Designing a nanobody against a bacterial DUF86 domain-containing protein

The surface that the binder covers is mostly helical, with nonpolar side chains lying among acidic and basic ones and a small contribution from loops. It belongs to a bacterial DUF86 domain-containing protein, and the binder is a nanobody (VHH) of 116 residues. All structures and binding outcomes here are computational estimates, and none has been measured.

Target sequence: MYKRKASERLLQELIEAAIDINTHIIVQTGNMAPDDYFESFIDAGRLNIISMEFAEKLAPSAGLRNRLVHEYDSLEHEMVLTFARMAQGLYPLYVKAIEDYLTGSSK

Starting nanobody: QVQLVESGGGLVQPRGSLRLSCAASGFTFRLAFMSWYRQAPGKEREMVSTIDPDGTYANYSDSVKGRFTISRDNAKNTVYLHMNSLKPEDTAVYYCNAIDKNSRPWGQGTQVTVSS

Predicted complex (target, then binder):
Amino acid sequence: MYKRKASERLLQELIEAAIDINTHIIVQTGNMAPDDYFESFIDAGRLNIISMEFAEKLAPSAGLRNRLVHEYDSLEHEMVLTFARMAQGLYPLYVKAIEDYLTGSSK
Amino acid sequence: QVQLVESGGGLVQPRGSLRLSCAASGFTFRLAFMSWYRQAPGKEREMVSTIDPDGTYANYSDSVKGRFTISRDNAKNTVYLHMNSLKPEDTAVYYCNAIDKNSRPWGQGTQVTVSS
């Protein structure tokens, strides 16, 4: 309960932070806010904030976040571990991609 | 309409092998987490294995680790469970499950029976 709940909360916070960044950039560039969390990643790909291929790797995070928020019981330990491994591989690359976008757009 | 259709179950002797398949339609399969669950008579449904959308990361319950392998083929919209070294305790209905954008669909299940 304690360790698993803390890990789930950190994963949820990570996903939500990325969604907030996506939405902020999308709106700042004159576009409509995304329809939902999943679409925030897809819209970021459509607008070339990140590549579309990468957007599609990240968007499943929103499906998992919806389960964390909407289900009474926590996700199974195996599912949380699978997502944590995926996040360790993808989210540092997401931060890099956002940083590159922001640095490039300042010119 | 979302569908998950399991196949490949059957009667097998202990230490035998089976491959289960789950064919998916009605959602973007390559963007979904896929899992196998099982339920024996009179017991709670339990997770067996799960795999991330592109097939890079997988996890297993302790009871099947080292004996079962999950894999997926996104070109065929299909997830597999390769079951080796089967034991009577593996007897159950096996269910395929997905987490997609806004839903968590389930298949109808396939029976696996391991008897000596």

Residues are numbered sequentially along each chain, without an antibody numbering scheme. Edits are always in the binder, whose three variable loops are called CDR1, CDR2 and CDR3. Each variant is built on the running best and compared with it, beginning with the starting nanobody.

The first variant combines Phe33Tyr in CDR1, Thr50Lys and Asp54Gln in CDR2, and Asn102Tyr in CDR3, and is predicted to be very harmful. It has no reliable bound model, so only the old contacts are known. Phe33 rests against the target's Pro60, Leu64, Met79 and Met86, Thr50 meets Glu78, Met79 and Thr82, Asp54 pairs with Lys57, and Asn102 grazes Arg67. Burying a hydroxyl or a lysine near the methionines could be costly, but no single edit can be blamed.

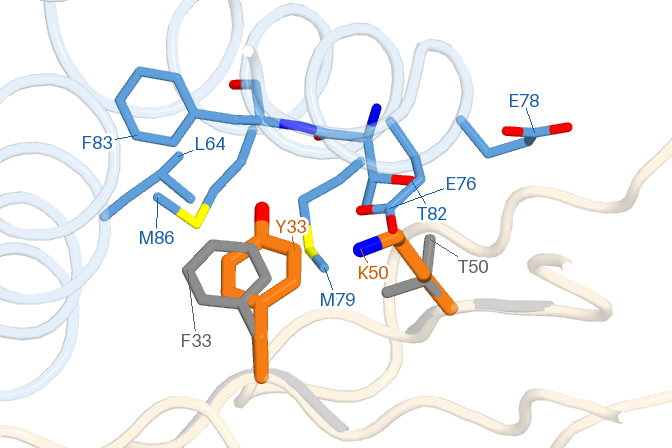
Phe33Tyr and Thr50Lys laid onto the earlier pose near target Leu64, Met79 and Met86, with old side chains gray, new ones orange and target residues blue. Dashes in these pictures mark polar contacts in a single prediction; the text follows the consensus of the predictions, so the two can differ.

Asn59Asp, in CDR2, is predicted to be harmless, though no improvement. The asparagine touches the target's Glu78 and hydrogen-bonds to Thr82. Aspartate keeps that bond and adds a salt bridge to Arg85, but leaves Glu78, while the binder's Met47 loses touch with Glu76 and Met79. The gains and losses may cancel, and Asn59 stays.

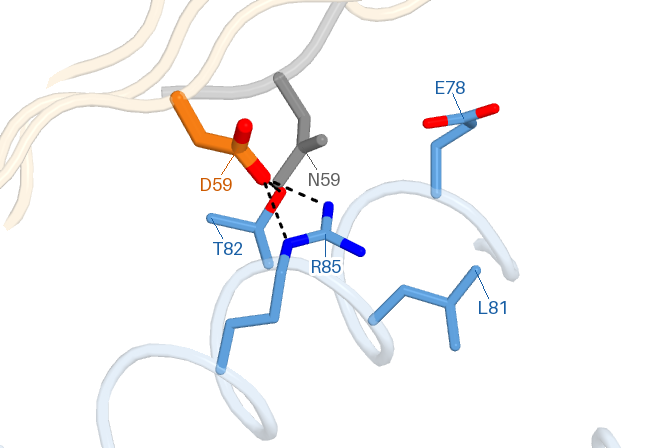
Asn59Asp with target Glu78, Leu81, Thr82 and Arg85.

Arg30Lys in CDR1, with Ile51Tyr, Asp54Arg and Tyr57Phe in CDR2, is computed to be strongly unfavorable. No trustworthy placement emerges. Beforehand, Arg30 pairs with the target's Glu56, Ile51 skims Thr82, and Tyr57 lies against Arg85 and Met86. Reversing the charge at 54 would turn attraction to Lys57 into repulsion, one possible cause among several.

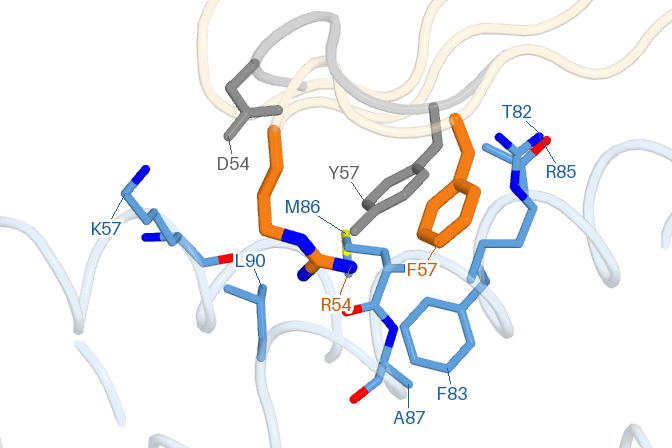
Tyr57Phe and Asp54Arg laid onto the earlier pose, near target Lys57, Arg85 and Met86.

Phe33Val, Thr50Val, Pro53Met and Arg104Met, spread over all three loops, are together predicted to be harmful. Val33 reaches only the target's Phe83, giving up the broad nonpolar contact of the ring. Val50 keeps the partners of threonine, and Met53 extends from Pro60 to Lys57 and Met86. Met104 cannot replace the arginine's salt bridges to Glu71 and Glu76. The losses at 33 and 104 plausibly outweigh the added contacts.

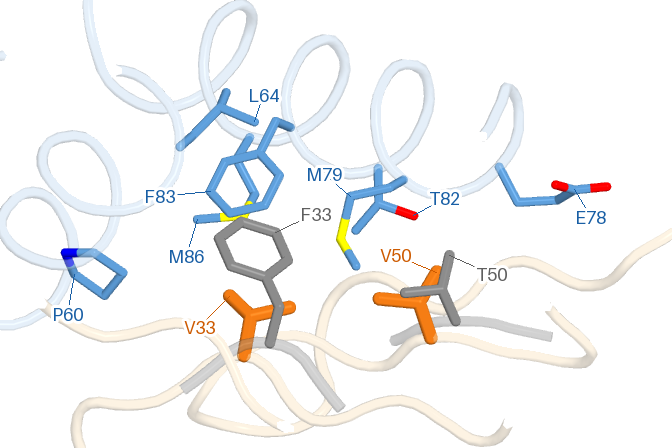
Phe33Val and Thr50Val with target Pro60, Leu64, Met79, Phe83 and Met86.

Phe33Gln alone is computed to be highly unfavorable. The nanobody no longer settles into a dependable position, and this time one edit is responsible. The target's Pro60, Leu64, Met79 and Met86 form a greasy patch that suits a phenyl ring. A flexible amide would probably cover it poorly and find few hydrogen-bond partners there.

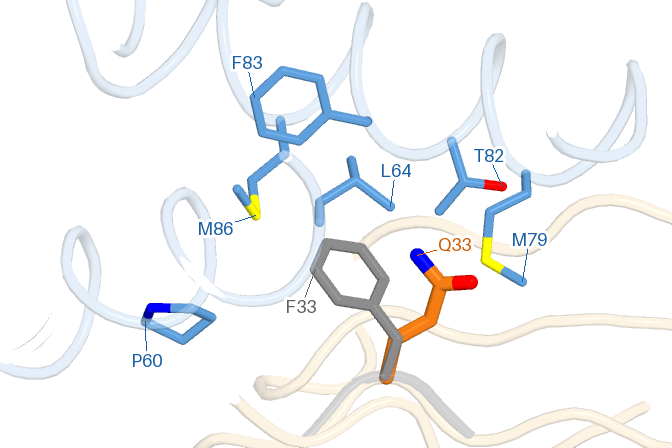
Phe33Gln laid onto the earlier pose, among target Pro60, Leu64, Met79 and Met86.

Lys101Arg, in CDR3, is predicted to be helpful. Like lysine, arginine forms salt bridges with the target's Asp36 and Glu39 and leans on Phe38, and it adds a backbone hydrogen bond with Asn66. Its broad, flat guanidinium group may fit better between the acids and the ring, even though the binder's Ala58 loses a backbone bond to Arg85. This variant becomes the running best.

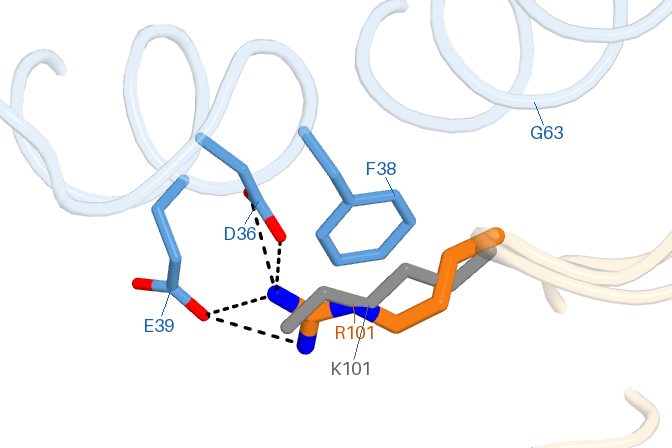
Lys101Arg with target Asp36, Phe38, Glu39 and Gly63.

For Arg30Lys, Asn59Asp, Arg101Ser and Arg104His together, the computed effect is unfavorable. Lys30 preserves the pairing with the target's Glu56, and Asp59 again reaches Arg85. Ser101 retains Phe38 and Asn66 but loses the salt bridges to Asp36 and Glu39. His104 stays against Arg67, trading the Glu76 salt bridge for a hydrogen bond to Glu71. Since Asn59Asp was neutral earlier, the loss of positive charge in CDR3 is a likely explanation.

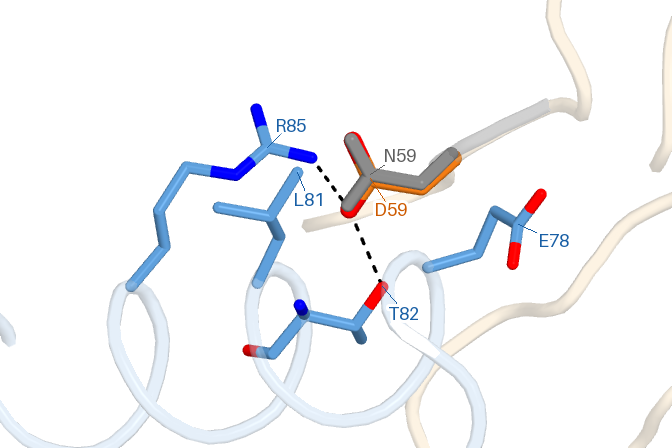
Asn59Asp with target Glu78, Leu81, Thr82 and Arg85.

Asp52His, in CDR2, is predicted to be very harmful. Aspartate only brushes the target's Thr82 and Met86, whereas histidine presses against Met86. Meanwhile the binder's Thr50 and Asn59 lose Glu78, and Met47 loses Glu76. The ring may be too bulky for this spot, levering neighboring residues off the target.

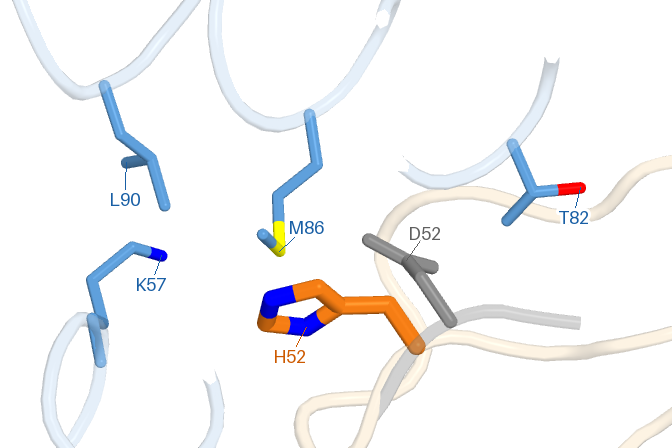
Asp52His with target Lys57, Thr82, Met86 and Leu90.

A variant carrying Thr50Arg and Ala58Val in CDR2 and Arg101Lys and Arg104Leu in CDR3 is computed to be strongly unfavorable. It yields no credible complex. The edits put a long charged chain where threonine meets the target's Glu78 and Met79, enlarge an alanine that skims Thr82 and Arg85, undo the earlier gain at 101, and remove the charge that pairs with Glu76. Their shares cannot be separated.

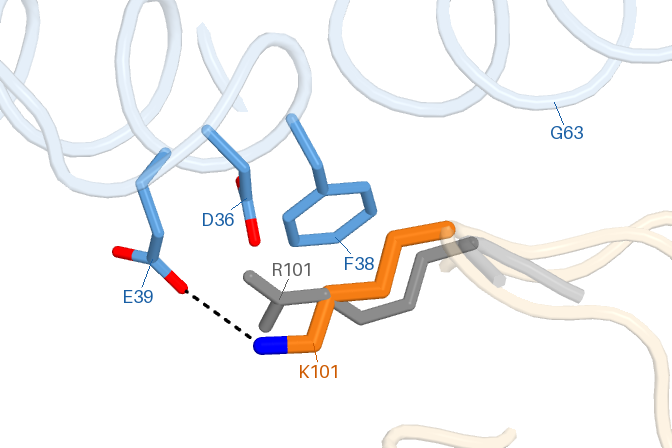
Arg101Lys with target Asp36, Phe38, Glu39 and Gly63.

On its own, Arg104Gly is predicted to do severe harm. The arginine lies along the target's Arg67 and pairs with Glu76, while glycine makes no lasting contact. Elsewhere the binder's Leu31 loses Pro60 and Ile99 loses Leu64, despite some new contact around Thr82. The long side chain appears to steady the interface, although glycine may also loosen CDR3 itself.

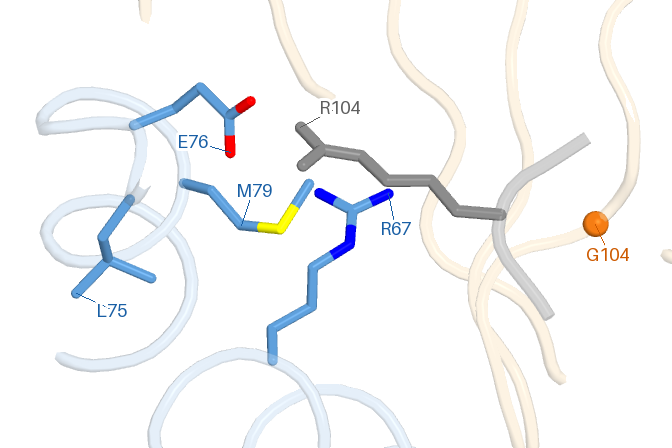
Arg104Gly with target Arg67, Leu75, Glu76 and Met79.

Combining Leu31Val in CDR1 with Asp52Asn, Tyr57Arg and Arg104Leu is computed to be very unfavorable. The bound arrangement is too uncertain to read. Valine shortens a side chain that spans the target's Phe38, Glu56 and Pro60, and Asn52 neutralizes a marginal contact. Arg57 would face the like-charged Arg85, and Leu104 cannot pair with Glu76. Several of these changes could contribute.

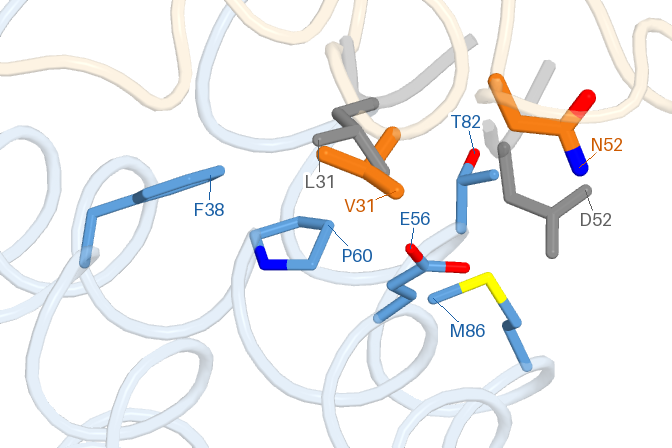
Leu31Val and Asp52Asn with target Phe38, Glu56, Pro60, Thr82 and Met86.

Leu31Asp, Asp52Ser, Asn59Arg and Ile99Tyr are jointly predicted to be highly harmful. Again there is no convincing model of the complex. Asp31 would bring an acid up to the target's Glu56, and Arg59 a base close to Arg85. Ile99, in CDR3, fits against Gly63, Leu64, Arg67 and Met79, where tyrosine may be too large. These remain suggestions, as the edits arrive together.

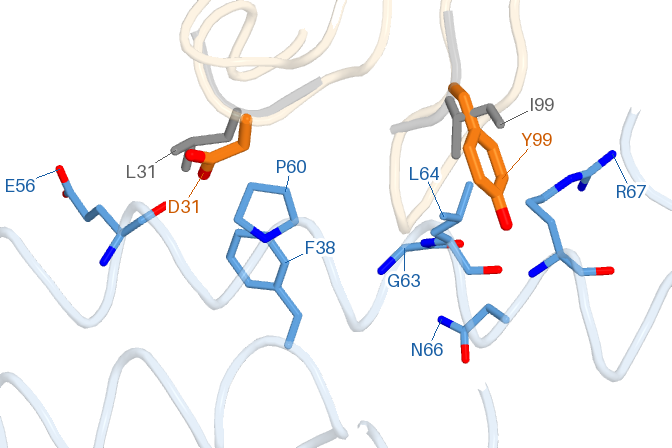
Ile99Tyr and Leu31Asp laid onto the earlier pose, near target Phe38, Glu56, Pro60, Leu64 and Arg67.

The single CDR2 edit Pro53Tyr is computed to be strongly unfavorable. Proline touches just the target's Pro60. Tyrosine adds Lys57 and Met86, with a hydrogen bond to the Lys57 backbone, but the binder's Leu31 loses Pro60, Thr50 loses Glu78 and Ile99 loses Leu64. A bulky group here seems to gain local contact at the expense of the wider fit, and proline may also help shape the loop.

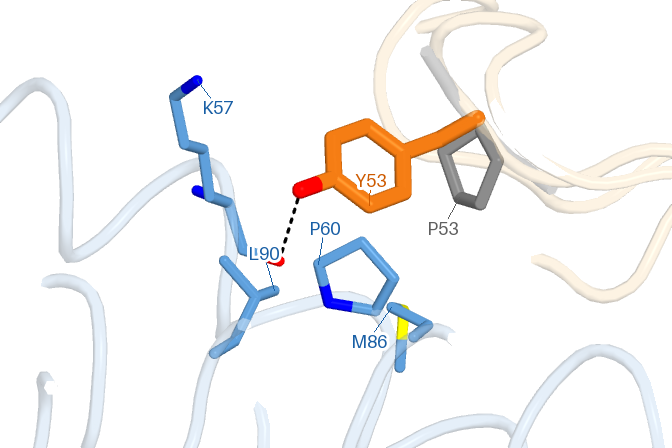
Pro53Tyr with target Lys57, Pro60, Met86 and Leu90.

With Leu31Phe, the computed change is favorable. Phenylalanine has the same target partners as leucine, namely Phe38, Glu56 and Pro60, and its larger, flat surface probably covers them more fully. Over in CDR2, Ala58 regains its backbone bond to Arg85 and Asn59 also hydrogen-bonds to that arginine. Phe31 joins Arg101 in the running best.

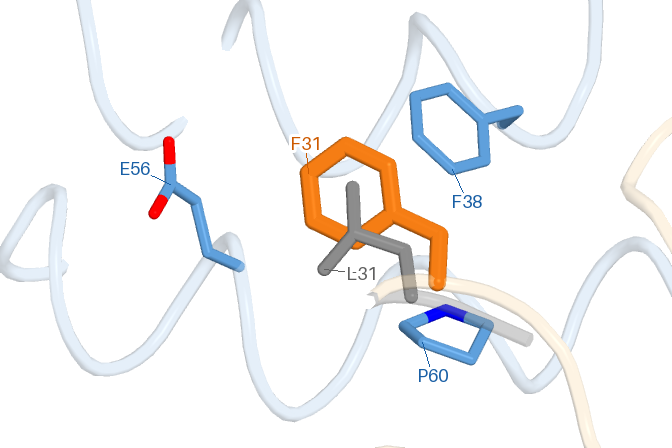
Leu31Phe with target Phe38, Glu56 and Pro60.

At the same position, Phe31Thr is predicted to be harmful. Threonine still reaches the target's Phe38 and Pro60 but not Glu56, and the bond from the binder's Asn59 to Arg85 disappears. This supports the inference that the site rewards a large nonpolar surface, and Phe31 is kept.

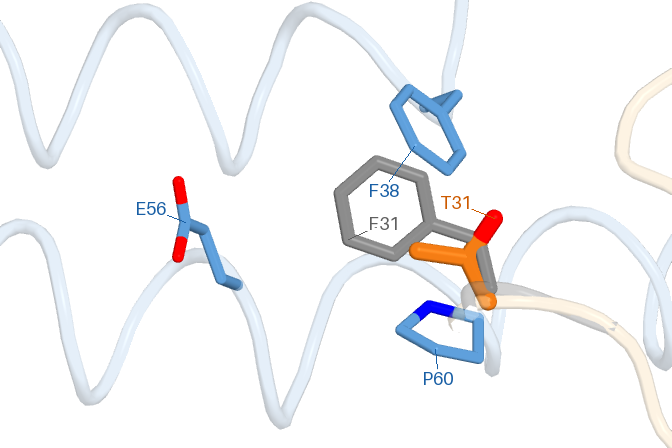
Phe31Thr with target Phe38, Glu56 and Pro60.

Asp52Ser is predicted to be harmless, leaving the design about where it was. Serine, like aspartate, makes only glancing contact with the target's Thr82 and Met86. Set beside the histidine result, this suggests that small size matters more here than negative charge. The running best retains Asp52.

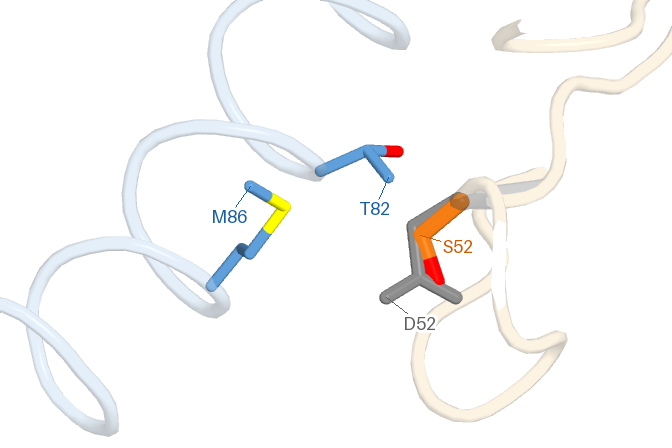
Asp52Ser with target Thr82 and Met86.

Phe31Asp, Asp54Thr, Tyr57Phe and Ile99Val together are computed to be very unfavorable. Asp31 holds only the target's Phe38, and Val99 only Met79, abandoning Gly63, Leu64 and Arg67. Thr54 settles against Lys57, which aspartate by now only grazes, and Phe57 keeps Arg85 and Met86. The binder's Phe33 also slips off Pro60 and Met79, and Arg101 loses its bond to Asn66. Thinner nonpolar coverage at 31 and 99 is the likeliest cause.

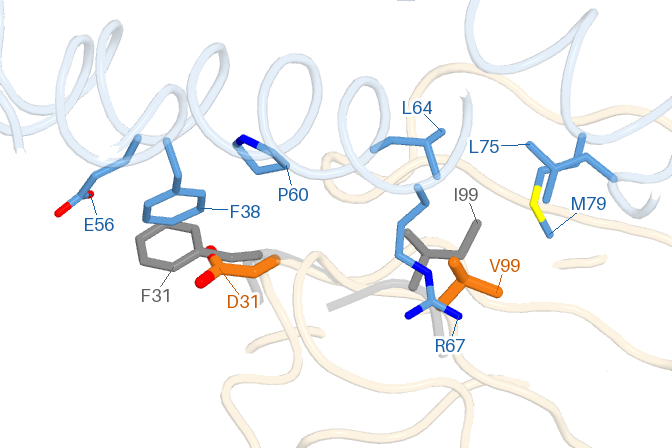
Ile99Val and Phe31Asp with target Phe38, Glu56, Pro60, Leu64, Arg67 and Met79.

Arg30Tyr, Thr50Pro, Tyr57Ile and Asp100Tyr are predicted to be helpful as a group. Tyr30 gives up the salt bridge to the target's Glu56 and only brushes Glu56 and Pro60. Pro50 keeps Glu78 and Met79 but leaves Thr82, which Ile57 picks up alongside Arg85 and Met86. In CDR3, Asp100 skims Gly63, while Tyr100 has no stable partner. The binder's Asn102 gains a hydrogen bond to Asn66, but Asn59 loses its bond to Arg85, Ile99 loses Met79, and Arg104 comes close to the like-charged Arg67. These mixed changes do not clearly explain the gain or single out an edit. All four are carried forward.

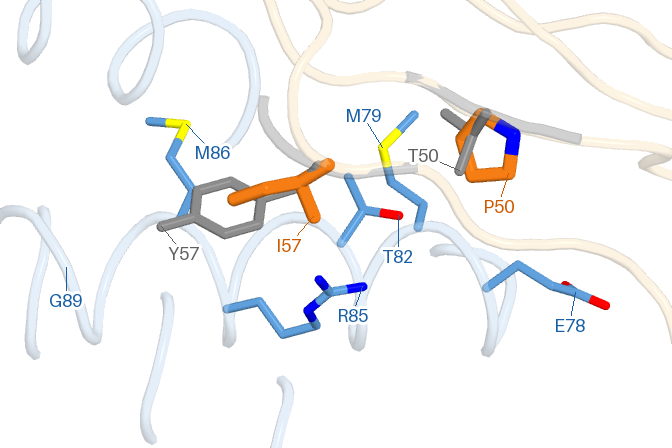
Tyr57Ile and Thr50Pro with target Glu78, Met79, Thr82, Arg85 and Met86.

That variant is the best overall. It differs from the start by Arg30Tyr, Leu31Phe, Thr50Pro, Tyr57Ile, Asp100Tyr and Lys101Arg, is computed to be far more favorable, and has a confidently modelled interface.

Final nanobody: QVQLVESGGGLVQPRGSLRLSCAASGFTFYFAFMSWYRQAPGKEREMVSPIDPDGTIANYSDSVKGRFTISRDNAKNTVYLHMNSLKPEDTAVYYCNAIYRNSRPWGQGTQVTVSS

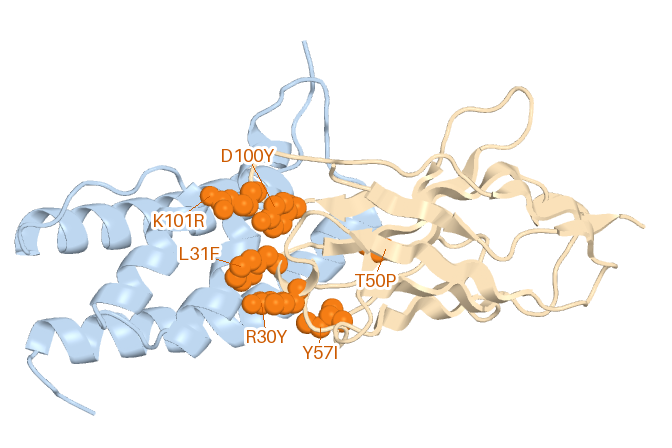
The whole final complex, with the target pale blue, the binder pale orange and side chains that differ from the start as orange spheres.

The predictions favor a binder that covers the target's nonpolar center: phenylalanine at 33 against Pro60, Met79, Phe83 and Met86, phenylalanine at 31 against Phe38 and Pro60, and isoleucine at 99 against Gly63, Leu64 and Arg67. At the edge, they favor arginine at 101 for the target's Asp36 and Glu39. Arginine at 104 is also worth keeping, though in the final model it lies against Arg67 without a steady salt bridge. Along the target helix from Glu78 to Met86, the best design uses compact Pro50 and Ile57, supported only as part of a group, and Asn59 to hydrogen-bond with Thr82. The binder's framework residues Tyr37 and Met47 meet the target around Glu76 but were never varied.

The predictions argue against small or polar side chains at binder positions 31 and 33, stripping the positive charge from 101 and 104, and bulky rings at 52 or 53. An added salt bridge or hydrogen bond brings no expected benefit when the surrounding fit suffers for it.